A lone tryptophan, the only aromatic residue in the site, sits in a loop beside a surface rich in leucine and valine. The target is an integrating conjugative element protein from Enterobacteriaceae, or possibly one domain of it. Every structure here is a model, and every gain, loss or tie is a computational estimate.

Target sequence: MCTQLHPGTVTKRQLLTGWGPVFIIGDDPFSLRWMSEHLEKFKSLNALGLVVNVASADRMELLNKQADGLLLVPVVCDNLMQLLQLNAYPVLITETEISQ

Starting binder, 70 residues: DEEELERLLERAKGDPNVRFREQDGKKTTIYVLEIRDGDERYALIIRAKKDKNGRRQVIFAVRLPLIHYN

Modelled complex:
Amino acid sequence: MCTQLHPGTVTKRQLLTGWGPVFIIGDDPFSLRWMSEHLEKFKSLNALGLVVNVASADRMELLNKQADGLLLVPVVCDNLMQLLQLNAYPVLITETEISQ
Amino acid sequence: DEEELERLLERAKGDPNVRFREQDGKKTTIYVLEIRDGDERYALIIRAKKDKNGRRQVIFAVRLPLIHYN
């Protein structure tokens, strides 16, 4: 369970993150809609999906279907908060930007 | 480096404790190695850039713990 990352609003920030394109989602309805709305952008960036709050393997399978071929990796969130100073998802991380 | 990446990928493909996945894009490829090491489960995530000669250069690597629920 991820106690310090939760669904919410992310204000766009310009910074050198040290990461390539990665999007971070949970299994909540907002994350699913957000991913679907940006799917073509994520494919063009060759973005990797990280899932931080998925309740079951069945929910993960649903997310995989919605990702339409993009890889999703279910990860514990604690390192993400420290590495990227995040407090909310969904979010897109690029080399120079954190945005929703 | 390139040679180290190649050796890691070859070893990963033969290891039953590693689930290997990749996402190939136009300019980069992402490699995800999901590793079970005793009670530990983690992903090694590597993004490599393709050059014009087909060589791969690691531009990003991170190790993240995997959620356990399967």
């Amino acid at each position: 369970m991820c106690t310090q990352l939760h669904p919410g609003t992310v204000t766009k920030r310009q910074l050198l993150t040290g990461w390539g394109p990665v999007f971070i989602i949970g299994d909540d309805p907002f994350s699913l809609r957000w991913m679907s709305e940006h799917l073509e952008k994520f494919k063009s960036l060759n973005a990797l999906g990280l899932v931080v709050n998925v309740a079951s393997a069945d929910r993960m399978e649903l997310l995989n279907k919605q990702a339409d071929g993009l890889l999703l990796v279910p990860v514990v969130c604690d390192n993400l908060m420290q590495l990227l100073q995040l407090n909310a998802y969904p979010v897109l991380i690029t080399e120079t930007e954190i945005s929703q | 480096d390139e040679e180290e990446l190649e050796r890691l990928l070859e070893r990963a493909k033969g290891d039953p404790n590693v689930r290997f996945r990749e996402q190939d894009g136009k300019k980069t490829t992402i490699y995800v190695l999901e590793i079970r090491d005793g009670d530990e489960r983690y992903a090694l995530i590597i993004r490599a850039k393709k050059d014009k000669n087909g060589r791969r250069q690691v531009i990003f690597a991170v190790r993240l713990p995997l959620i356990h629920y399967n």

The binder meets the target with four strands and a trailing loop. Its first two strands reach target Asn46 and Leu71, its fourth runs from the tryptophan, Trp19, to target Val76, and its loop extends toward target Met60. Each design mutates the incumbent, the best binder so far, and is compared with it.

Pro65Thr + Leu66Ile, where the fourth strand enters the loop, leaves predicted binding essentially unchanged. Threonine keeps the proline's backbone hydrogen bond and packing with target Val76, while isoleucine only grazes target Pro74, against which leucine rested. The starting binder remains the incumbent.

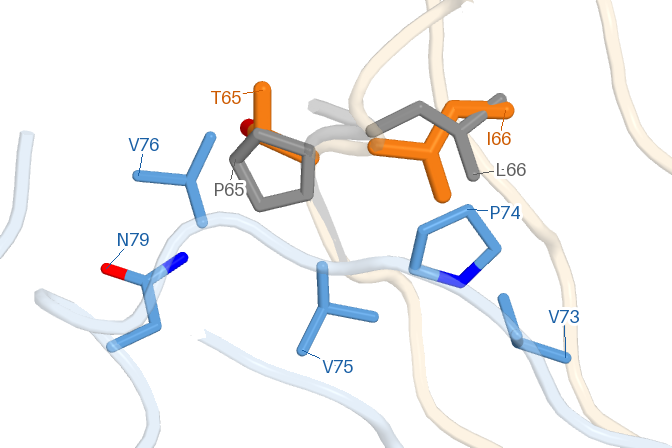
Pro65Thr + Leu66Ile near target Pro74 and Val76, with old side chains gray, new ones orange and target residues blue. Throughout, dashed lines are the polar contacts of just the one model drawn; the text counts only contacts that most of the models share.

Arg21Ile + Leu64His sharply reduces predicted binding. On the first strand, isoleucine still touches target Leu71 but cannot make arginine's hydrogen bond to the backbone of target Leu72. On the fourth, leucine lay among target Leu50, Val75 and Leu80; histidine retains Val75 and hydrogen-bonds to target Asp78. That polar contact probably compensates poorly, though either mutation could be responsible.

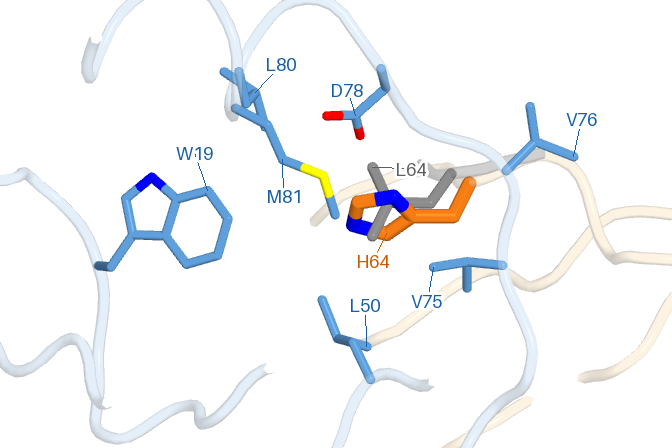
Leu64His among target Leu50, Val75, Asp78 and Leu80.

With Arg47Gln + Tyr69Ile, the modelled interface deteriorates. On the third strand, arginine bonded to the backbone of target Pro21 and Asn46, whereas glutamine bonds to Trp19 and Gly20. In the loop, isoleucine adds target Val54 and Pro74 to tyrosine's contacts with Ser56, Ala57 and Met60. Binder Gln23 also slips off target Leu70 and Leu71, so no single cause stands out.

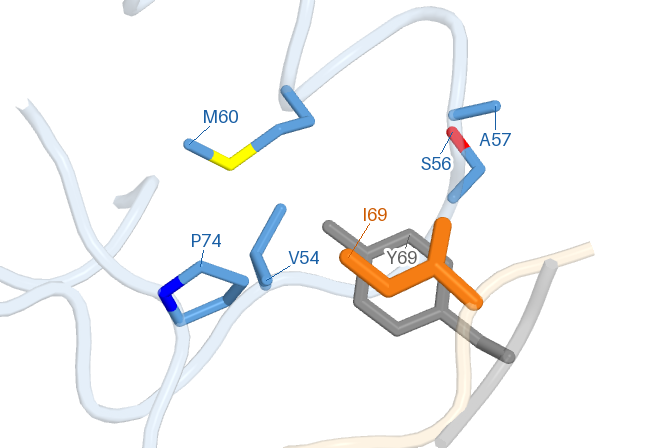
Tyr69Ile beside target Val54, Ala57, Met60 and Pro74.

Gly25Lys + Pro65Ile makes little difference to predicted binding. Lysine extends from a binder loop to target Lys43, Ser44 and Asn46, without evident benefit. Isoleucine preserves the backbone bond to target Val76, as expected of an interaction that needs no particular side chain.

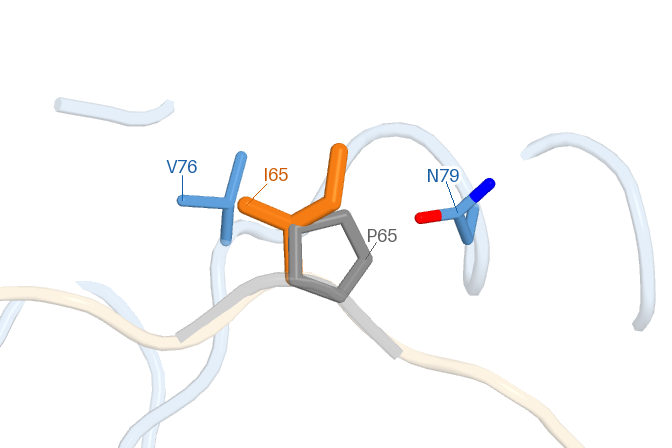
Pro65Ile next to target Val76 and Asn79.

The calculation disfavors Arg21Val + Glu22Val. Binder position 22 gives up only a glancing contact with target Leu71. Valine at 21 still leans on Leu71 but loses the bond to the target's Leu72 backbone, the likelier source of the penalty.

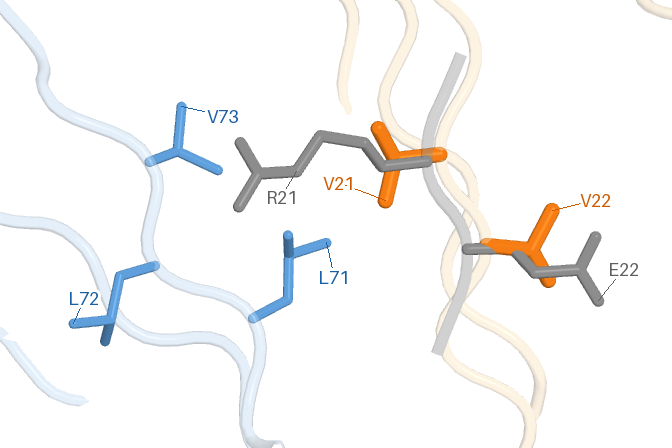
Arg21Val + Glu22Val alongside target Leu71, Leu72 and Val73.

For Gly25Ser + Ile45Leu, predicted binding holds about level. Serine gains a hydrogen bond to target Asn46, and the third-strand leucine touches target Val73 as well as Leu48. Small packing losses at target Leu50 and Met60 may offset these additions.

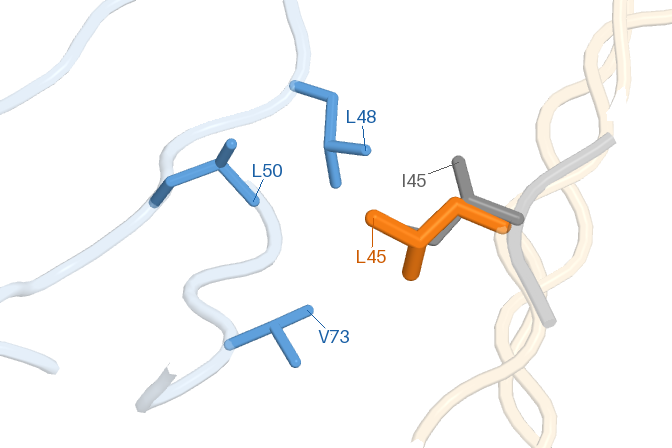
Ile45Leu near target Leu48, Leu50 and Val73.

Predicted binding is reduced by Ala43Gly + Leu66Phe. Glycine removes a marginal contact with target Val73, and phenylalanine lies on target Val73 and Val75 instead of Pro74. The ring may fit awkwardly, or the flexible glycine may weaken the binder's third strand.

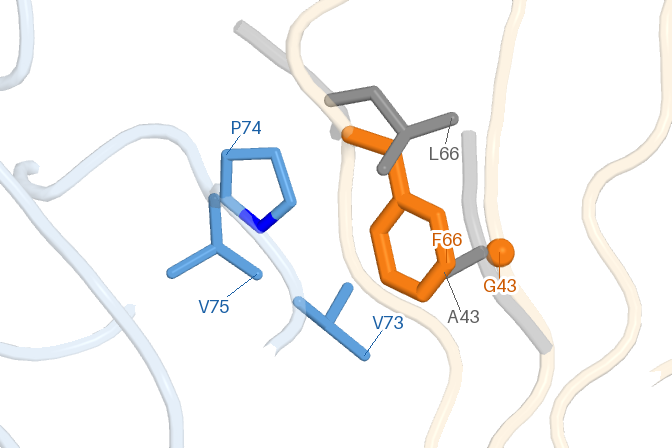
Ala43Gly + Leu66Phe by target Val73, Pro74 and Val75.

Arg47Glu + Arg63Met is roughly neutral in the calculation. Glutamate replaces arginine's contacts with a hydrogen bond to the backbone of target Gly20, and binder position 63 has no lasting target contact either way. Position 47 apparently does not require a positive charge.

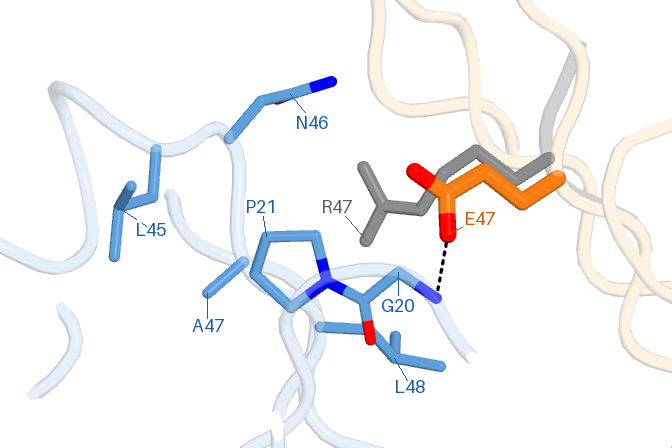
Arg47Glu near target Gly20, Pro21 and Asn46.

Gln23Lys + Asp24Lys, on the first strand, also leaves the modelled interface about as good as before. Glutamine hydrogen-bonded to target Asn46 and the backbone of Ala47 and Leu71. Lysine at 23 keeps the Leu71 packing and bonds to Asn46 through its own backbone, which seems sufficient. Position 24 still just brushes Asn46.

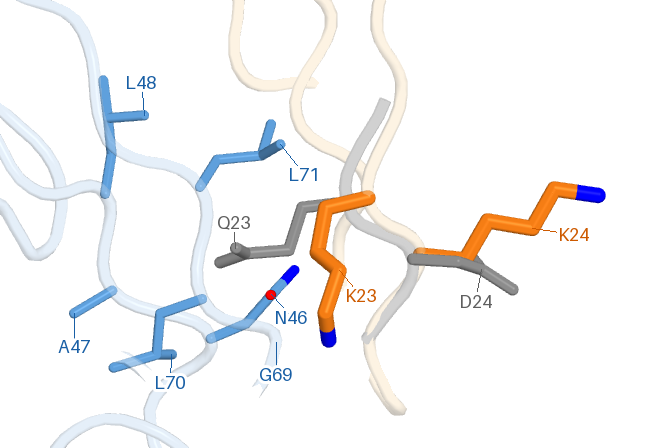
Gln23Lys + Asp24Lys near target Asn46, Ala47 and Leu71.

Arg21Tyr + Gln23Glu lowers predicted binding. Tyrosine scarcely reaches target Leu71 and misses the Leu72 backbone, while glutamate rests on Leu71 without glutamine's hydrogen bonds. The target's exposed backbone carbonyls plausibly want donors, and a charged glutamate offers none.

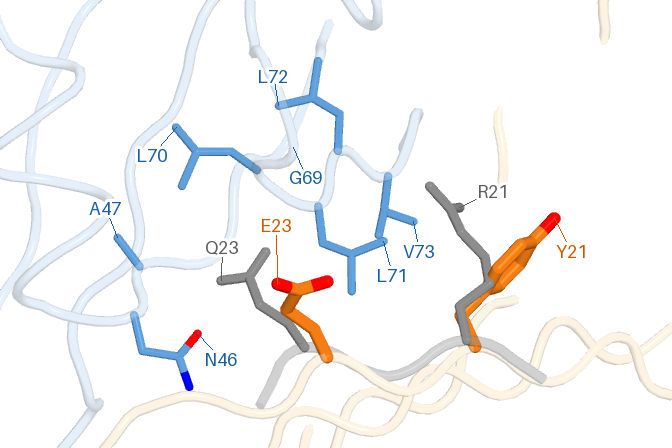
Arg21Tyr + Gln23Glu facing target Asn46, Leu71 and Leu72.

Under Gln23Tyr + Leu64Glu, the modelled interface deteriorates severely. Tyrosine likewise keeps Leu71 but drops the hydrogen bonds. Glutamate leaves target Leu50 and Leu80 and puts a negative charge beside target Asp78, where repulsion is expected. Both polar replacements of binder Leu64 accompany large losses, suggesting a need for a nonpolar side chain, although neither is tested alone.

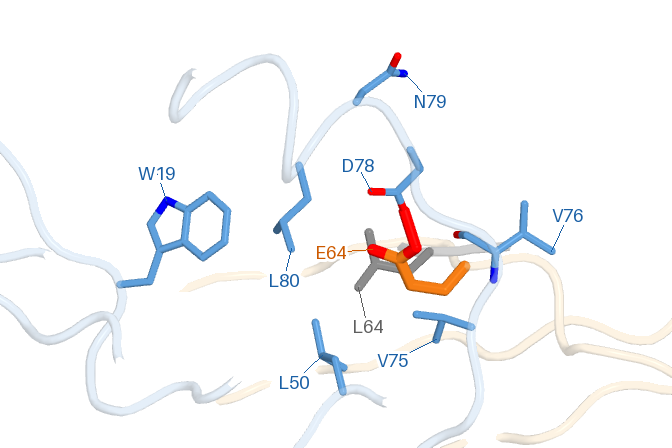
Leu64Glu among target Leu50, Val75, Asp78 and Leu80.

Arg47Thr + Ile67Trp produces no clear change in predicted binding. Threonine loses steady contact with the target. In the loop, tryptophan preserves isoleucine's backbone bond to target Pro74 and its packing on Pro74, Val75 and Val76, giving up Val52 but reaching Met1 and bonding to the Val54 backbone. Both changes may be tolerated, or they may cancel.

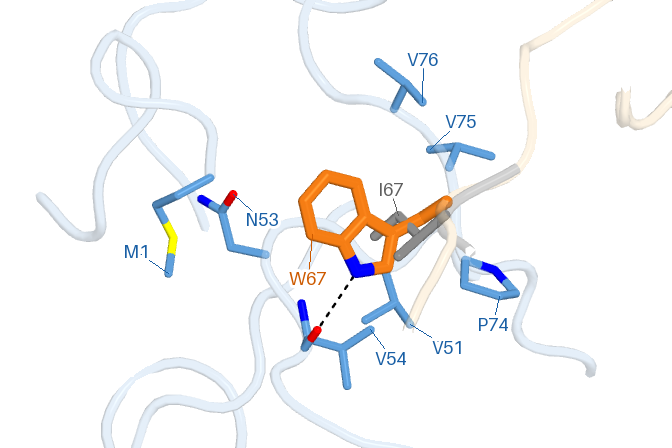
Ile67Trp near target Met1, Val54, Pro74 and Val76.

The calculation is largely indifferent to Ile45Leu + Val62Trp. Leucine again adds target Val73, and the fourth-strand tryptophan touches target Val22 along with Trp19, which valine already reached. Extra bulk here brings no apparent reward, and the starting binder is still the incumbent.

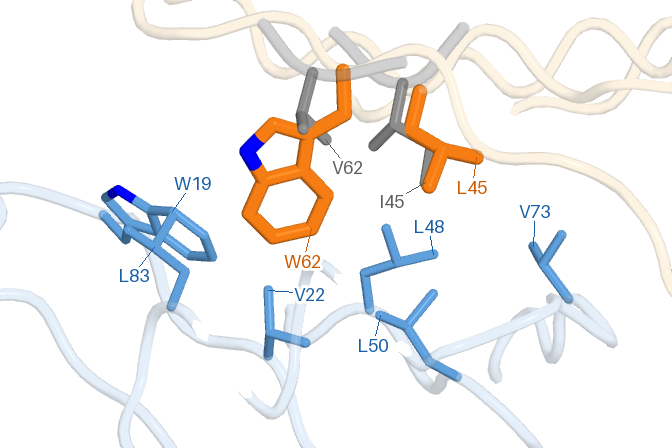
Ile45Leu + Val62Trp around target Trp19, Val22, Leu48 and Val73.

Ile59Val + Tyr69Phe improves predicted binding and becomes the incumbent. Binder position 59 has no stable target contact before or after. Phenylalanine keeps target Ser56, Ala57 and Met60 and adds Val54 and Pro74, so shedding the hydroxyl may help the ring settle into a mostly nonpolar patch. Isoleucine reached the same residues in a disfavored design, however, so these contacts alone cannot explain the gain.

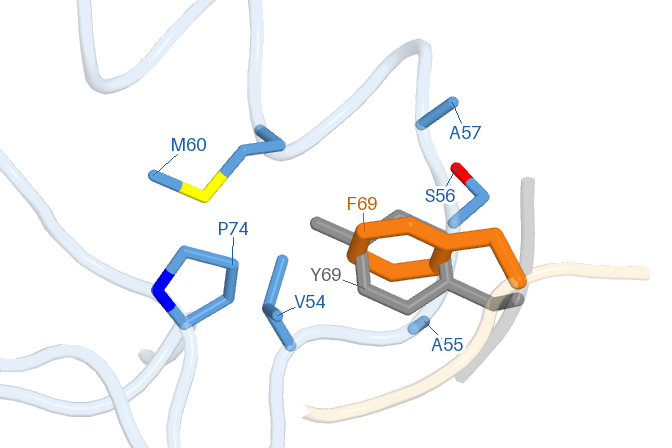
Tyr69Phe against target Val54, Ser56, Ala57, Met60 and Pro74.

Against this new incumbent, Asp24Gln + Ile30Leu leaves predicted binding much the same and is not kept. Glutamine, like aspartate, only skims target Asn46. The second-strand leucine loses Asn46 but retains target Leu48, a natural partner for either aliphatic side chain.

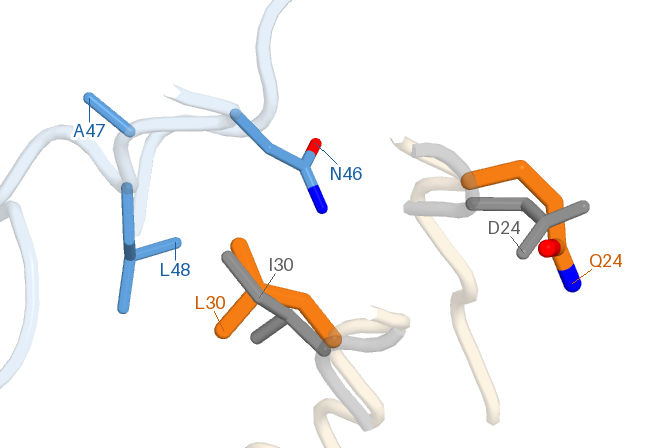
Asp24Gln + Ile30Leu beside target Asn46 and Leu48.

Leu8Phe + Thr29Leu is favored by the calculation and is carried forward. Position 8, in the binder's first helix, has no steady target contact, and position 29, on its second strand, barely meets target Asn46 with either side chain. The contacts do not explain the improvement; better packing within the binder is one possibility.

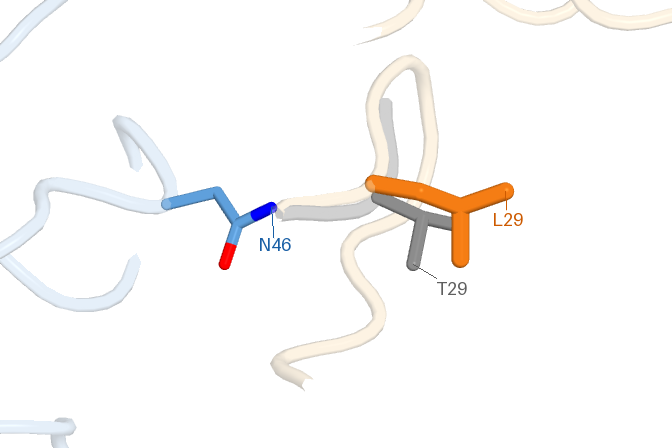
Thr29Leu near target Asn46.

The best design overall therefore carries Leu8Phe + Thr29Leu + Ile59Val + Tyr69Phe. Its predicted binding is far better than the starting binder's, and its interface is modelled with confidence, including a salt bridge from binder Lys49 to target Glu95.

Final sequence: DEEELERFLERAKGDPNVRFREQDGKKTLIYVLEIRDGDERYALIIRAKKDKNGRRQVVFAVRLPLIHFN

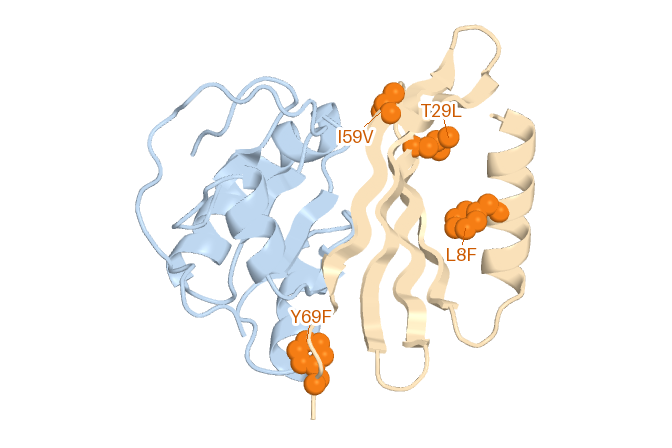
The final complex, with the target pale blue, the binder pale orange and side chains that differ from the start as orange spheres.

For this target, the predictions favor a nonpolar interface anchored by hydrogen bonds to the target's backbone. They point to leucine at binder position 64, against target Leu50 and Val75, and arginine at 21, reaching the target's Leu72 backbone. Binder positions 65 and 67 pair their backbones with target Val76 and Pro74 and accept some variety of side chain. Phenylalanine at 69 suits the target's Val54 and Met60 patch, isoleucine or leucine at 30 and 45 covers target Leu48, and glutamine or lysine serves at 23.

The same predictions argue against polar residues at binder position 64, especially an acid beside target Asp78, and against replacing Arg21 with a side chain that loses its hydrogen bond. Added bulk at 62 or 67 shows no computed advantage. Since the mutations come in pairs, each preference for a single position remains an inference.